This site asks a binder to solve two problems at once. The target, thiosulfate sulfurtransferase GlpE from Clostridia, offers an exposed strand near its start, whose backbone can pair with a strand from a partner. Around that strand lie greasy side chains, which call for nonpolar cover, and several lysines and arginines, which call for acids or neutral polar groups. The binder is a 90-residue minibinder. Every structure and every binding outcome below is computed; nothing here has been measured in an experiment.

Target sequence: MFQIETISAKMLDYYVERSDAVIIDLRDPAAYRRGHVRNAVNIPYRELEEYLEKKQDQKYHFPKDKLLIFYCDRGGASMQAARSLARQGCRTRSVIGGFAAYRGRNLVRG

Starting binder sequence: NLDEEDEEILEEMADQIEELLEKFLDERENNDEEDDELVIRVAFEKEYASPFESLLKSRLKRFSEEDGVEISVEIKNEDGQNWITIKAKQ

Predicted starting complex, target first:
């Protein structure tokens, strides 16, 4: 049995202020700078993918005691990232519809 | 009542769920030892519960009729949050 946990983009606002969750924006840095969910950490999907394949660089640390919430532009990459990190023992969720569906109060730039 | 933006959000969510199911079926065709069941859990706003369940049952009907996949859709509240659970088994 394989299980995928997801959230709607609207639910992102519930997690922005939570200390037990990390929001990860998988889009490229230019898209992130043009607008992203407040407190989201930018980890471009290509860099994450390289990190997962090589594991030699130890460039990223993904805590296992927090919920990792991944979003991308429309949802495909975030689902793959969430699956990959869950296989490593992390608690993960993907945002259905991605940043394109986000209409919340925590939109910021920079 | 849901407005037009809410309906678009629900349609996009349904599209993504259908894509997950299609990928699950494709992966099984390429590997006989893959899992027999896919479980998708979606946390959503409670206003969406009934319209989303109705939309999913309608959109996923083709998988049971055309691909012989057992589909169930259930809504539960867990820890103050609404979840819709889709189970697909071949």
């Amino acid at each position: 049995m394989f299980q995928i946990e997801t959230i709607s983009a609207k639910m992102l606002d519930y997690y922005v202020e939570r200390s037990d969750a990390v929001i990860i924006d998988l889009r490229d840095p230019a898209a992130y700078r043009r607008g992203h969910v407040r407190n989201a950490v930018n980890i471009p999907y290509r860099e994450l993918e390289e990190y997962l394949e090589k594991k030699q660089d130890q460039k990223y640390h993904f805590p296992k005691d927090k919920l990792l919430i991944f979003y991308c532009d429309r949802g495909g990459a975030s689902m793959q990232a969430a699956r990959s990190l869950a296989r490593q023992g992390c608690r993960t969720r993907s945002v259905i519809g991605g940043f394109a569906a986000y209409r919340g109060r925590n939109l910021v730039r920079g | 009542n849901l407005d037009e933006e809410d309906e678009e959000i629900l349609e996009e969510m349904a599209d993504q769920i259908e894509e997950l199911l299609e990928k699950f079926l494709d992966e099984r065709e390429n590997n006989d030892e893959e899992d027999d069941e896919l479980v998708i859990r979606v946390a959503f706003e409670k206003e969406y519960a009934s319209p989303f369940e109705s939309l999913l049952k309608s959109r996923l009907k083709r998988f049971s009729e055309e691909d012989g996949v057992e589909i169930s859709v259930e809504i539960k509240n867990e820890d103050g949050q609404n979840w819709i659970t889709i189970k697909a088994k071949q």

In the starting design, binder strand residues 37 to 43 pair backbone to backbone with target residues Phe2 to Ser8. Binder Val39 and Ala43 add nonpolar contacts, and binder Arg41 forms a salt bridge with target Glu5. Along the binder's first helix, Leu20 covers target Ile4 and Met79, while Asp6 and Glu27 pair with target Lys10 and Arg83. This starting design is the first baseline.

## Design 1: L20H, R41Y

The L20H, R41Y variant is predicted to leave this binder less able to bind the target. In the baseline, helix residue Leu20 rests against target Ile4 and Met79, and strand residue Arg41 pairs with target Glu5. The model gives no reliable placement for His20 or Tyr41, so their new contacts are unknown. One likely cost is charge: tyrosine cannot replace arginine's salt bridge to Glu5. The two changes are not separated, and the baseline stays.

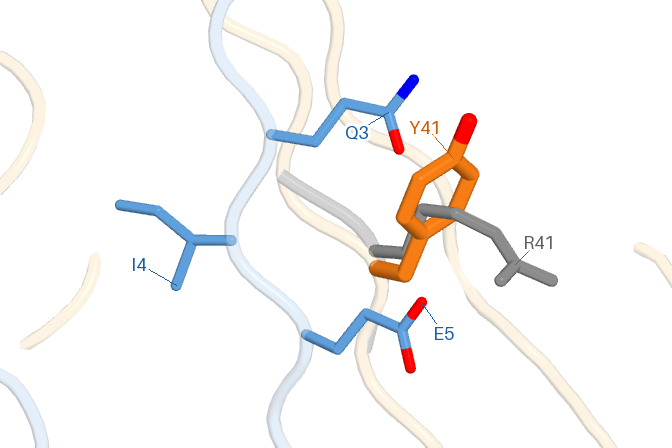
Close-up of R41Y, with the old side chain gray, the new one orange and target residues Gln3, Ile4 and Glu5 blue. Each close-up shows one of several predicted models, with close polar atoms joined by dashes; the discussion ignores those that don't recur across predictions.

## Design 2: R41E, E45G

The predicted binding call for R41E with E45G is a loss. Binder Arg41 starts out paired with target Glu5, while Glu45, in the loop after the strand, hydrogen-bonds to target Ser8 and lies against Lys10 and Met11. Neither new residue is placed with confidence. Glu41 would probably set a negative charge near the negative Glu5, and Gly45 has no side chain to reach Ser8 or Lys10. Either change could carry the cost. The baseline is kept.

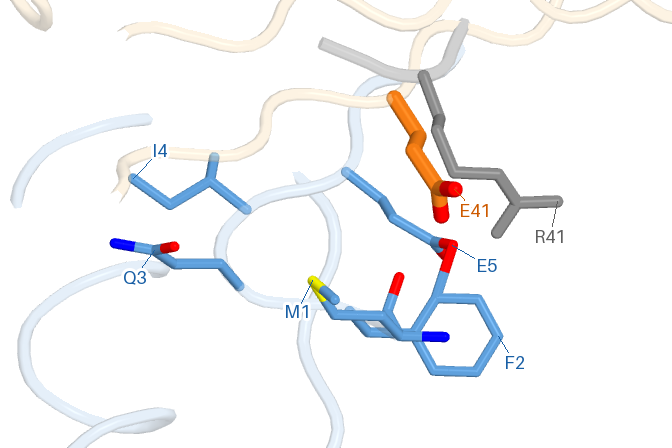
Close-up of R41E, with target residues Met1, Phe2, Gln3, Ile4 and Glu5.

## Design 3: D35S, F44Y

Variant D35S, F44Y, modelled against the target, shows roughly no change in affinity. Binder loop residue 35 touches target Met1 and hydrogen-bonds to its backbone, and serine keeps both contacts. At position 44, at the end of the binder strand, phenylalanine only grazes target Ser8, whereas tyrosine rests against it more fully. Serine's ability to hydrogen-bond as aspartate does may explain why so little shifts. The baseline does not move.

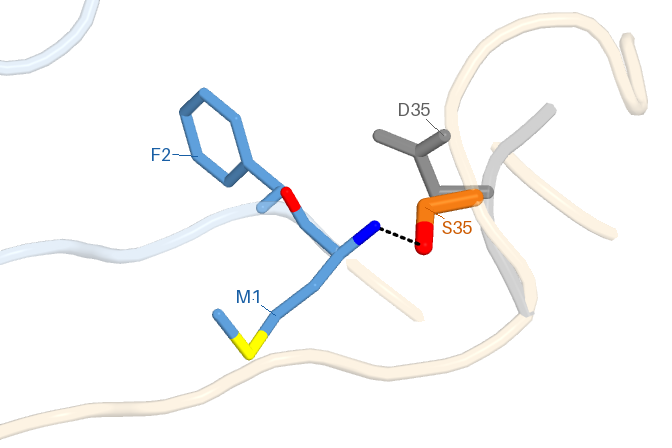
Close-up of D35S, with the old binder laid onto the new pose and target residues Met1 and Phe2 drawn.

## Design 4: V39S, I40R

V39S and I40R, within the binding region of the binder, are together predicted to disfavor binding strongly. Binder Val39 sits mid-strand, touching target Met1 and Gln3 while its backbone pairs with Phe2 and Ile4. Its neighbor Ile40 makes only slight contact with Ile4. No dependable pose comes back for either replacement. Both changes swap a nonpolar side chain for a polar or charged one, which probably suits this greasy stretch poorly, but their shares cannot be told apart. The baseline remains.

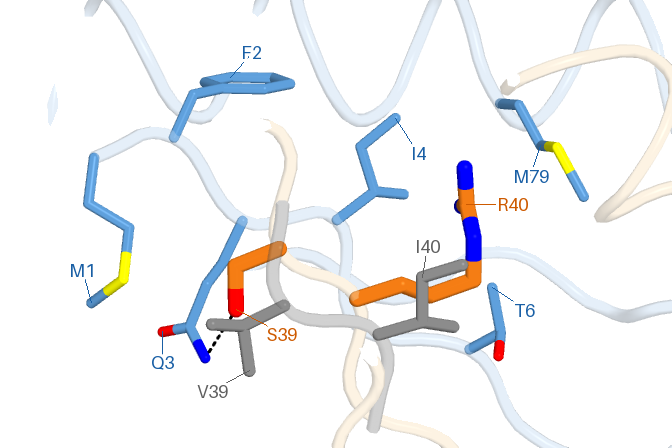
Close-up of V39S and I40R, with target residues Met1, Phe2, Gln3, Ile4, Thr6 and Met79.

## Design 5: E33M, A43L

The E33M, A43L variant is expected to leave this binder far better able to bind the target. Binder Glu33, in the loop before the strand, has no lasting contact, while Met33 reaches target Phe2. At position 43, leucine keeps the backbone pairing with Thr6 and Ser8 and the contact with Ile7, then adds Met11. Elsewhere, binder Glu12 gains a salt bridge with Arg74, and Lys23 loses its hydrogen bond to Gln80. The added nonpolar cover likely helps, though the two changes share the credit. Both are carried forward in the new baseline.

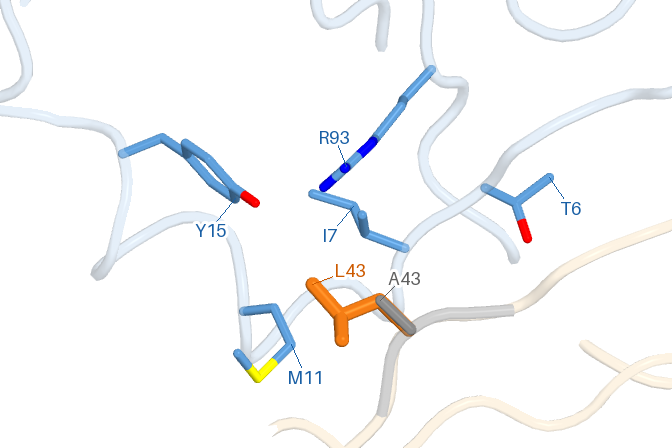
Close-up of A43L, with target residues Thr6, Ile7, Met11, Tyr15 and Arg93.

## Design 6: V39M, E45M

The computed binding call for V39M with E45M is a loss. Binder Met39 keeps every contact of Val39: target Met1 and Gln3 through its side chain, Phe2 and Ile4 through its backbone. Met45 still lies against Lys10 and Met11 but gives up the hydrogen bond to Ser8, and binder Met13 also loses its contact with Ser8. A plausible cost is the missing acid beside positive Lys10, although V39M may contribute. The baseline from design 5 stands.

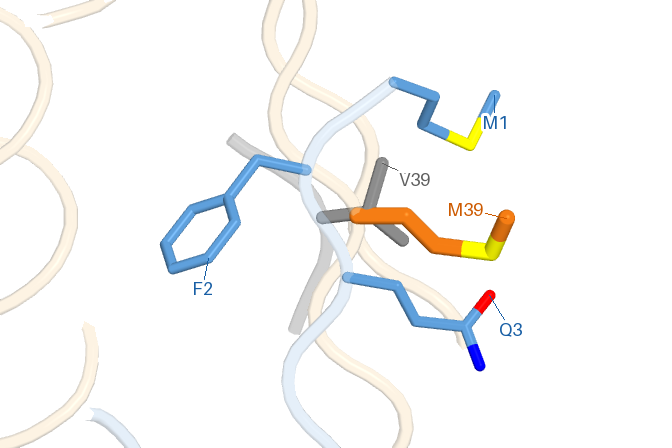
Close-up of V39M, with target residues Met1, Phe2 and Gln3.

## Design 7: E5K, E27F

Variant E5K, E27F, modelled against the target, shows a loss in affinity. Both changes fall on the binder's first helix, where Glu5 pairs with target Arg103 and Glu27 with Arg83. Lys5 still touches Arg103 but now brings a like charge close to it, and Phe27 finds no stable partner. Losing two acids that face arginines is the likely reason, without showing which matters more. The baseline is unchanged.

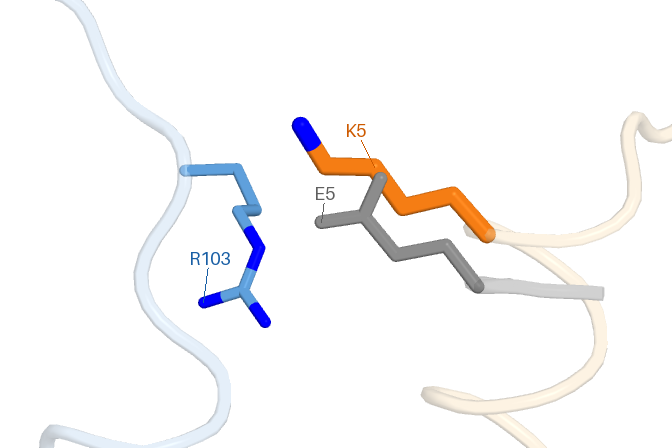
Close-up of E5K, with target residue Arg103.

## Design 8: L20Q, D35V

L20Q and D35V, within the binding region of the binder, are together predicted to favor binding. Binder Gln20 keeps Leu20's contact with target Met79 and adds a hydrogen bond to Arg83. Val35 touches Met1 and Phe2, just as Asp35 does in the baseline, and binder Lys23 regains its hydrogen bond to Gln80. Glutamine's polar end probably suits Arg83, while valine offers these nonpolar neighbors a nonpolar surface. The gain belongs to the pair, and both changes join the baseline.

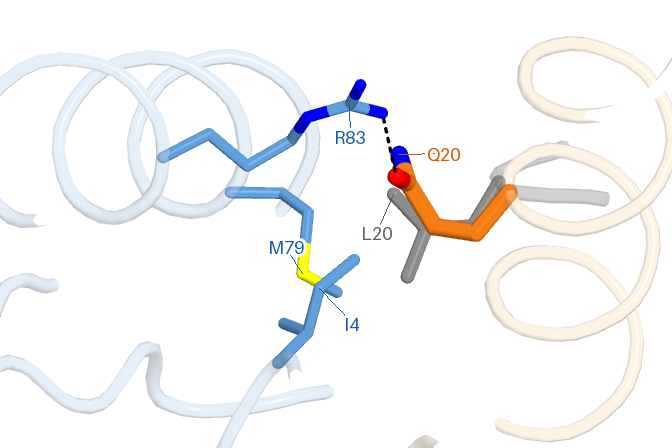
Close-up of L20Q, with target residues Ile4, Met79 and Arg83.

## Design 9: E27R

The E27R variant is predicted to leave this binder less able to bind the target. This change stands alone, so the result belongs to it. Binder Glu27 holds a salt bridge with target Arg83; Arg27 has no steady contact. Binder Lys23 also loses its hydrogen bond to Gln80, and binder Arg41 no longer rests against Gln3. The simplest inference is that a positive side chain cannot pair with a positive one. Glu27 stays in the baseline.

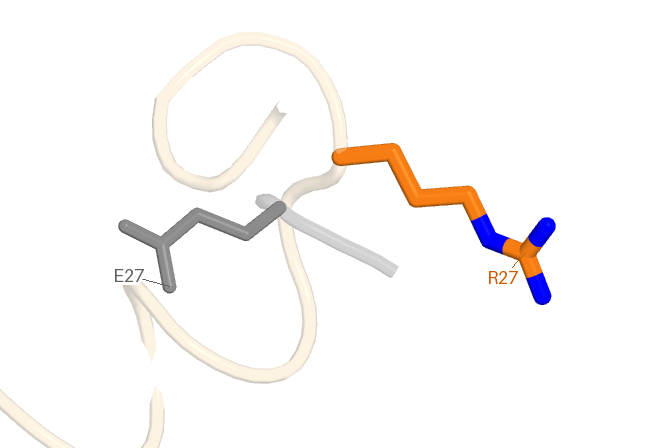
Close-up of E27R, with the old binder laid onto the new pose and no target residue close enough to be drawn.

## Design 10: D6E, L38F

The predicted binding call for D6E with L38F is a loss. On the binder's first helix, residue 6 has no stable partner in this baseline, either as aspartate or as glutamate. On the strand, Phe38 touches the same target residues as Leu38, Phe2 and Ile4. The contacts therefore do not explain the drop. Phenylalanine's greater bulk may fit less well, but that is only a possibility. The baseline holds.

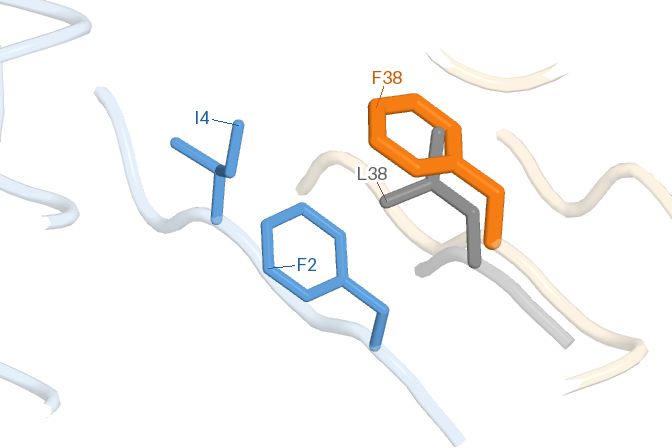
Close-up of L38F, with target residues Phe2 and Ile4.

## Design 11: I9A, K23R

Variant I9A, K23R, modelled against the target, shows about the same affinity as the baseline. Binder Ile9, on the first helix, touches target Ala101, and the smaller Ala9 does not. Arg23 repeats what Lys23 does: it hydrogen-bonds to Gln80 and rests against Arg83 despite the like charge. Trading one positive side chain for another probably changes little there, and losing the Ala101 contact has no clear predicted cost in this pair. Neither change is adopted.

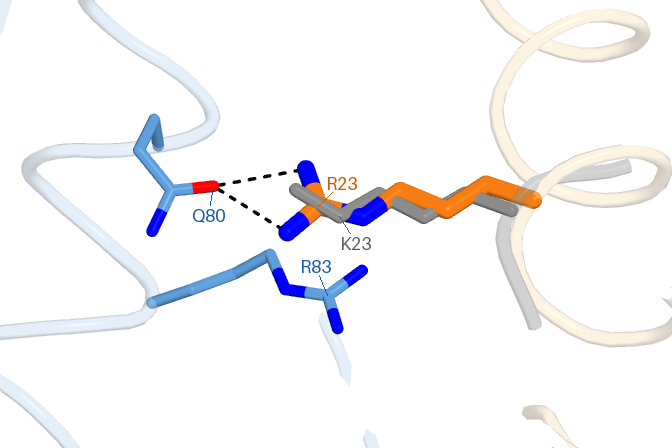
Close-up of K23R, with target residues Gln80 and Arg83.

## Design 12: K23Q, Q81L

K23Q and Q81L, within the binding region of the binder, are together predicted to favor binding. Binder Gln23 keeps the hydrogen bond to target Gln80 and no longer places a positive charge beside Arg83. On the binder's third strand, residue 81 makes only faint contacts: Gln81 with Tyr14 and Tyr15, Leu81 with Met11. Relief of the charge clash is a reasonable explanation, but Q81L may also help. Both changes enter the baseline.

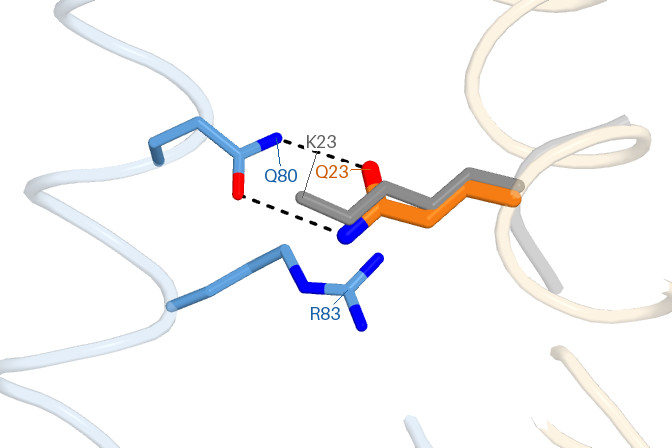
Close-up of K23Q, with target residues Gln80 and Arg83.

## Design 13: V42M, E45P

The V42M, E45P variant is predicted to leave this binder far less able to bind the target. On the strand, Met42 gains fuller contact with target Thr6 and Ile96. Pro45 still lies against Lys10 but loses Glu45's hydrogen bond to Ser8. Other contacts fall away too: binder Gln16 with the backbone of Gly97, Ile17 with Ile96, and Phe44 with Ser8. A new salt bridge from binder Glu27 to Arg87 does not make up for this. Proline's lack of a charge to offer Lys10 may contribute, but the changes are not separated. The baseline stays.

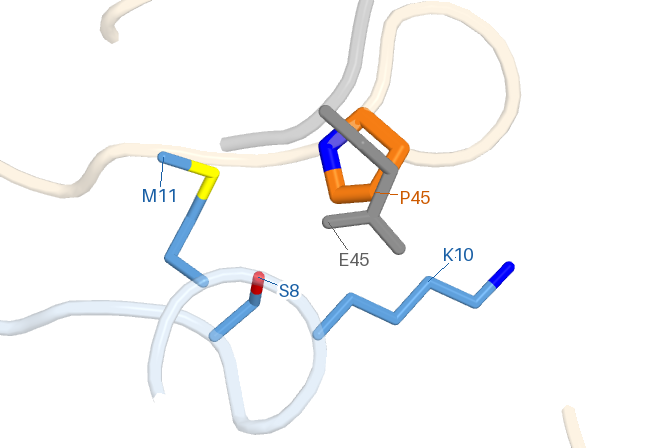
Close-up of E45P, with target residues Ser8, Lys10 and Met11.

## Design 14: E45D

The computed binding call for E45D is essentially no change. Tested alone, Asp45 gives up Glu45's hydrogen bond to target Ser8 but forms a salt bridge with Lys10, which it also touches. Both residues are acids, so the negative charge beside Lys10 is preserved, and that probably accounts for the even result. Glu45 is retained in the baseline.

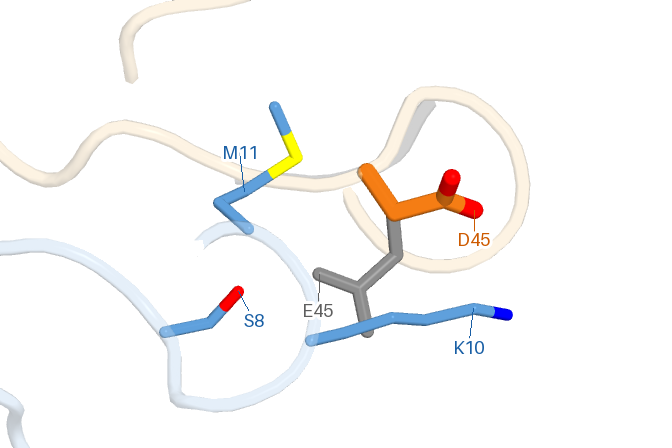
Close-up of E45D, with target residues Ser8, Lys10 and Met11.

## Design 15: M33D, E45L

Variant M33D, E45L, modelled against the target, shows a large loss in affinity. In the baseline, binder Met33 covers target Phe2, while Glu45 hydrogen-bonds to Ser8 and lies against Lys10. The model does not settle on a trustworthy position for Asp33 or Leu45. The pair puts a charge where a nonpolar side chain meets Phe2 and removes one that sits near Lys10, a likely mismatch at both places. How the cost divides is unknown. The baseline is kept.

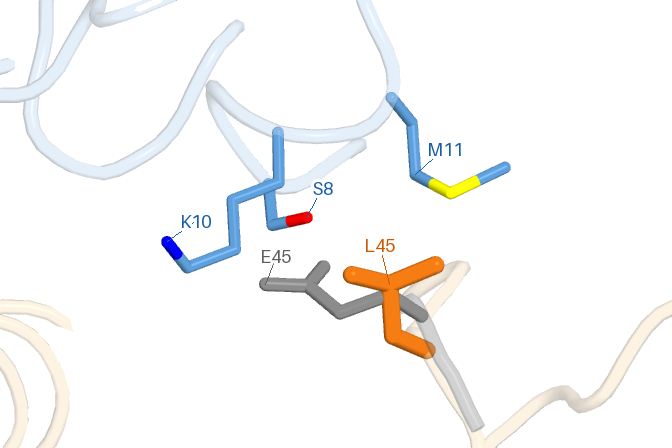
Close-up of E45L, with target residues Ser8, Lys10 and Met11.

## Design 16: S50Q

S50Q, on the binder's second helix, is predicted to have a nearly neutral influence on binding to the target. Neither Ser50 nor Gln50 has a steady contact with the target. Exchanging one uncharged polar residue for another away from the interface would be expected to matter little. Ser50 remains in the baseline.

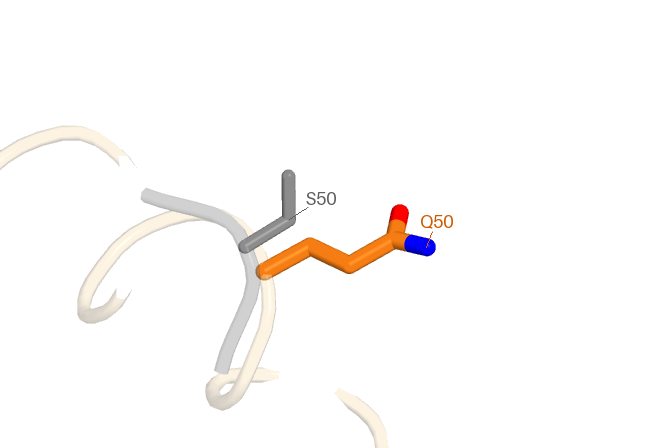
Close-up of S50Q, with no target residue close enough to be drawn.

## Design 17: F44I

The F44I variant is thought to leave this binder better able to bind the target. The change is made alone, so the predicted gain is its own. Locally, Ile44 has less contact than Phe44: it only skims target Ser8 and Met11. Farther away, binder Asp3 and Asp6 both gain salt bridges with Arg103. These opposite charges may account for the improvement, but the contacts do not show how a change at position 44 brings them about. Ile44 enters the baseline.

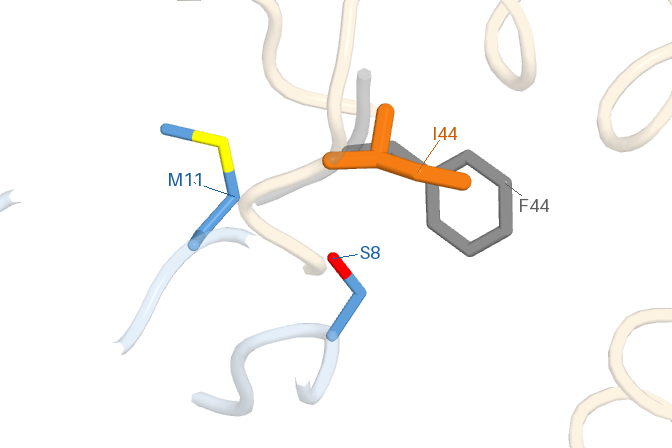
Close-up of F44I, with target residues Ser8 and Met11.

## Design 18: L38K, L43K

The predicted binding call for L38K with L43K is a large loss. In the baseline, binder Leu38 covers target Phe2 and Ile4, and Leu43 covers Ile7, Met11 and Tyr15 while its backbone pairs with Thr6 and Ser8. Neither lysine is placed reliably. Putting two positive charges where nonpolar side chains meet a mostly greasy surface is the probable fault, with no way to divide it between them. The baseline does not change.

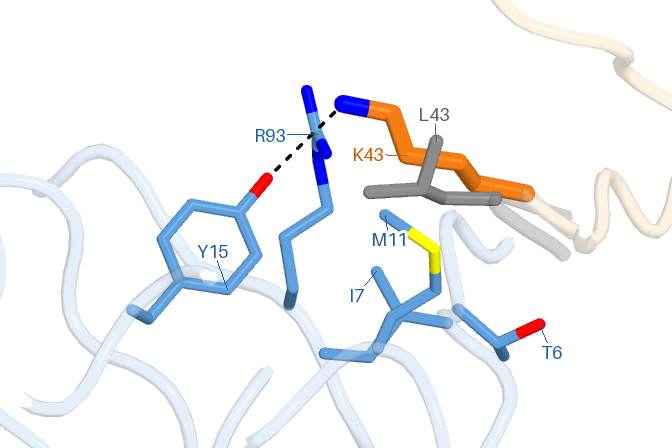
Close-up of L43K, with target residues Thr6, Ile7, Met11, Tyr15 and Arg93.

## The best design

Design 17 is the overall best, and is predicted to bind far better than the start. It carries L20Q, K23Q, E33M, D35V, A43L, F44I and Q81L.

Final binder sequence: NLDEEDEEILEEMADQIEEQLEQFLDERENNDMEVDELVIRVLIEKEYASPFESLLKSRLKRFSEEDGVEISVEIKNEDGLNWITIKAKQ

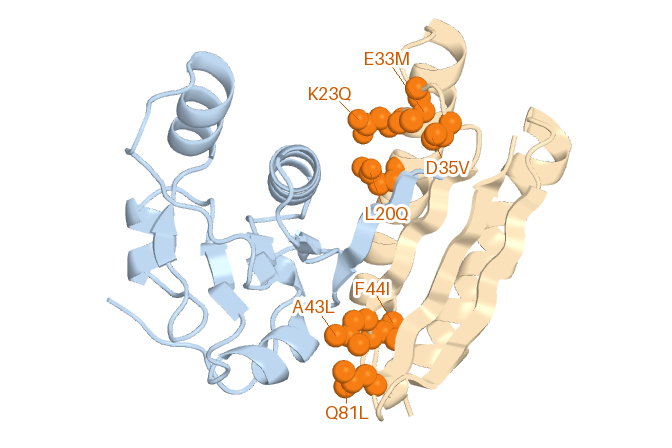
The whole final complex, with the target pale blue, the binder pale orange and the side chains that differ from the start shown as orange spheres.

## What this target wants from a binder

The predictions favor a binder strand, residues 37 to 43, that pairs with target residues 2 to 8 and carries nonpolar side chains at its contact points. Leucine at 43 and methionine at 33 arrive together with a large predicted gain, and designs that put charge at either place fare far worse, though always alongside a second change. Leucine at 38 and valine at 39 are the best choices tried; even nonpolar replacements there come with losses, again in pairs. Valine at 35 is part of a gain.

Charge needs to match its surroundings. Arginine at 41 suits target Glu5, and both designs that replace it lose. Glutamate at 27 suits Arg83, and the single change to arginine there supports this most directly. Acids at 3, 5 and 6 can gather around Arg103. At 45, an acid beside Lys10 is favored: aspartate matches glutamate, while every design with an uncharged residue there does worse, each with a partner change. Glutamines at 20 and 23 offer hydrogen bonds near Arg83 without adding positive charge, and both appear in improved pairs.

The things to avoid are positive side chains facing the target's arginines, charges against its greasy strand, and the loss of the acid near Lys10. Isoleucine at 44 is favored on its own evidence, but the reason remains uncertain.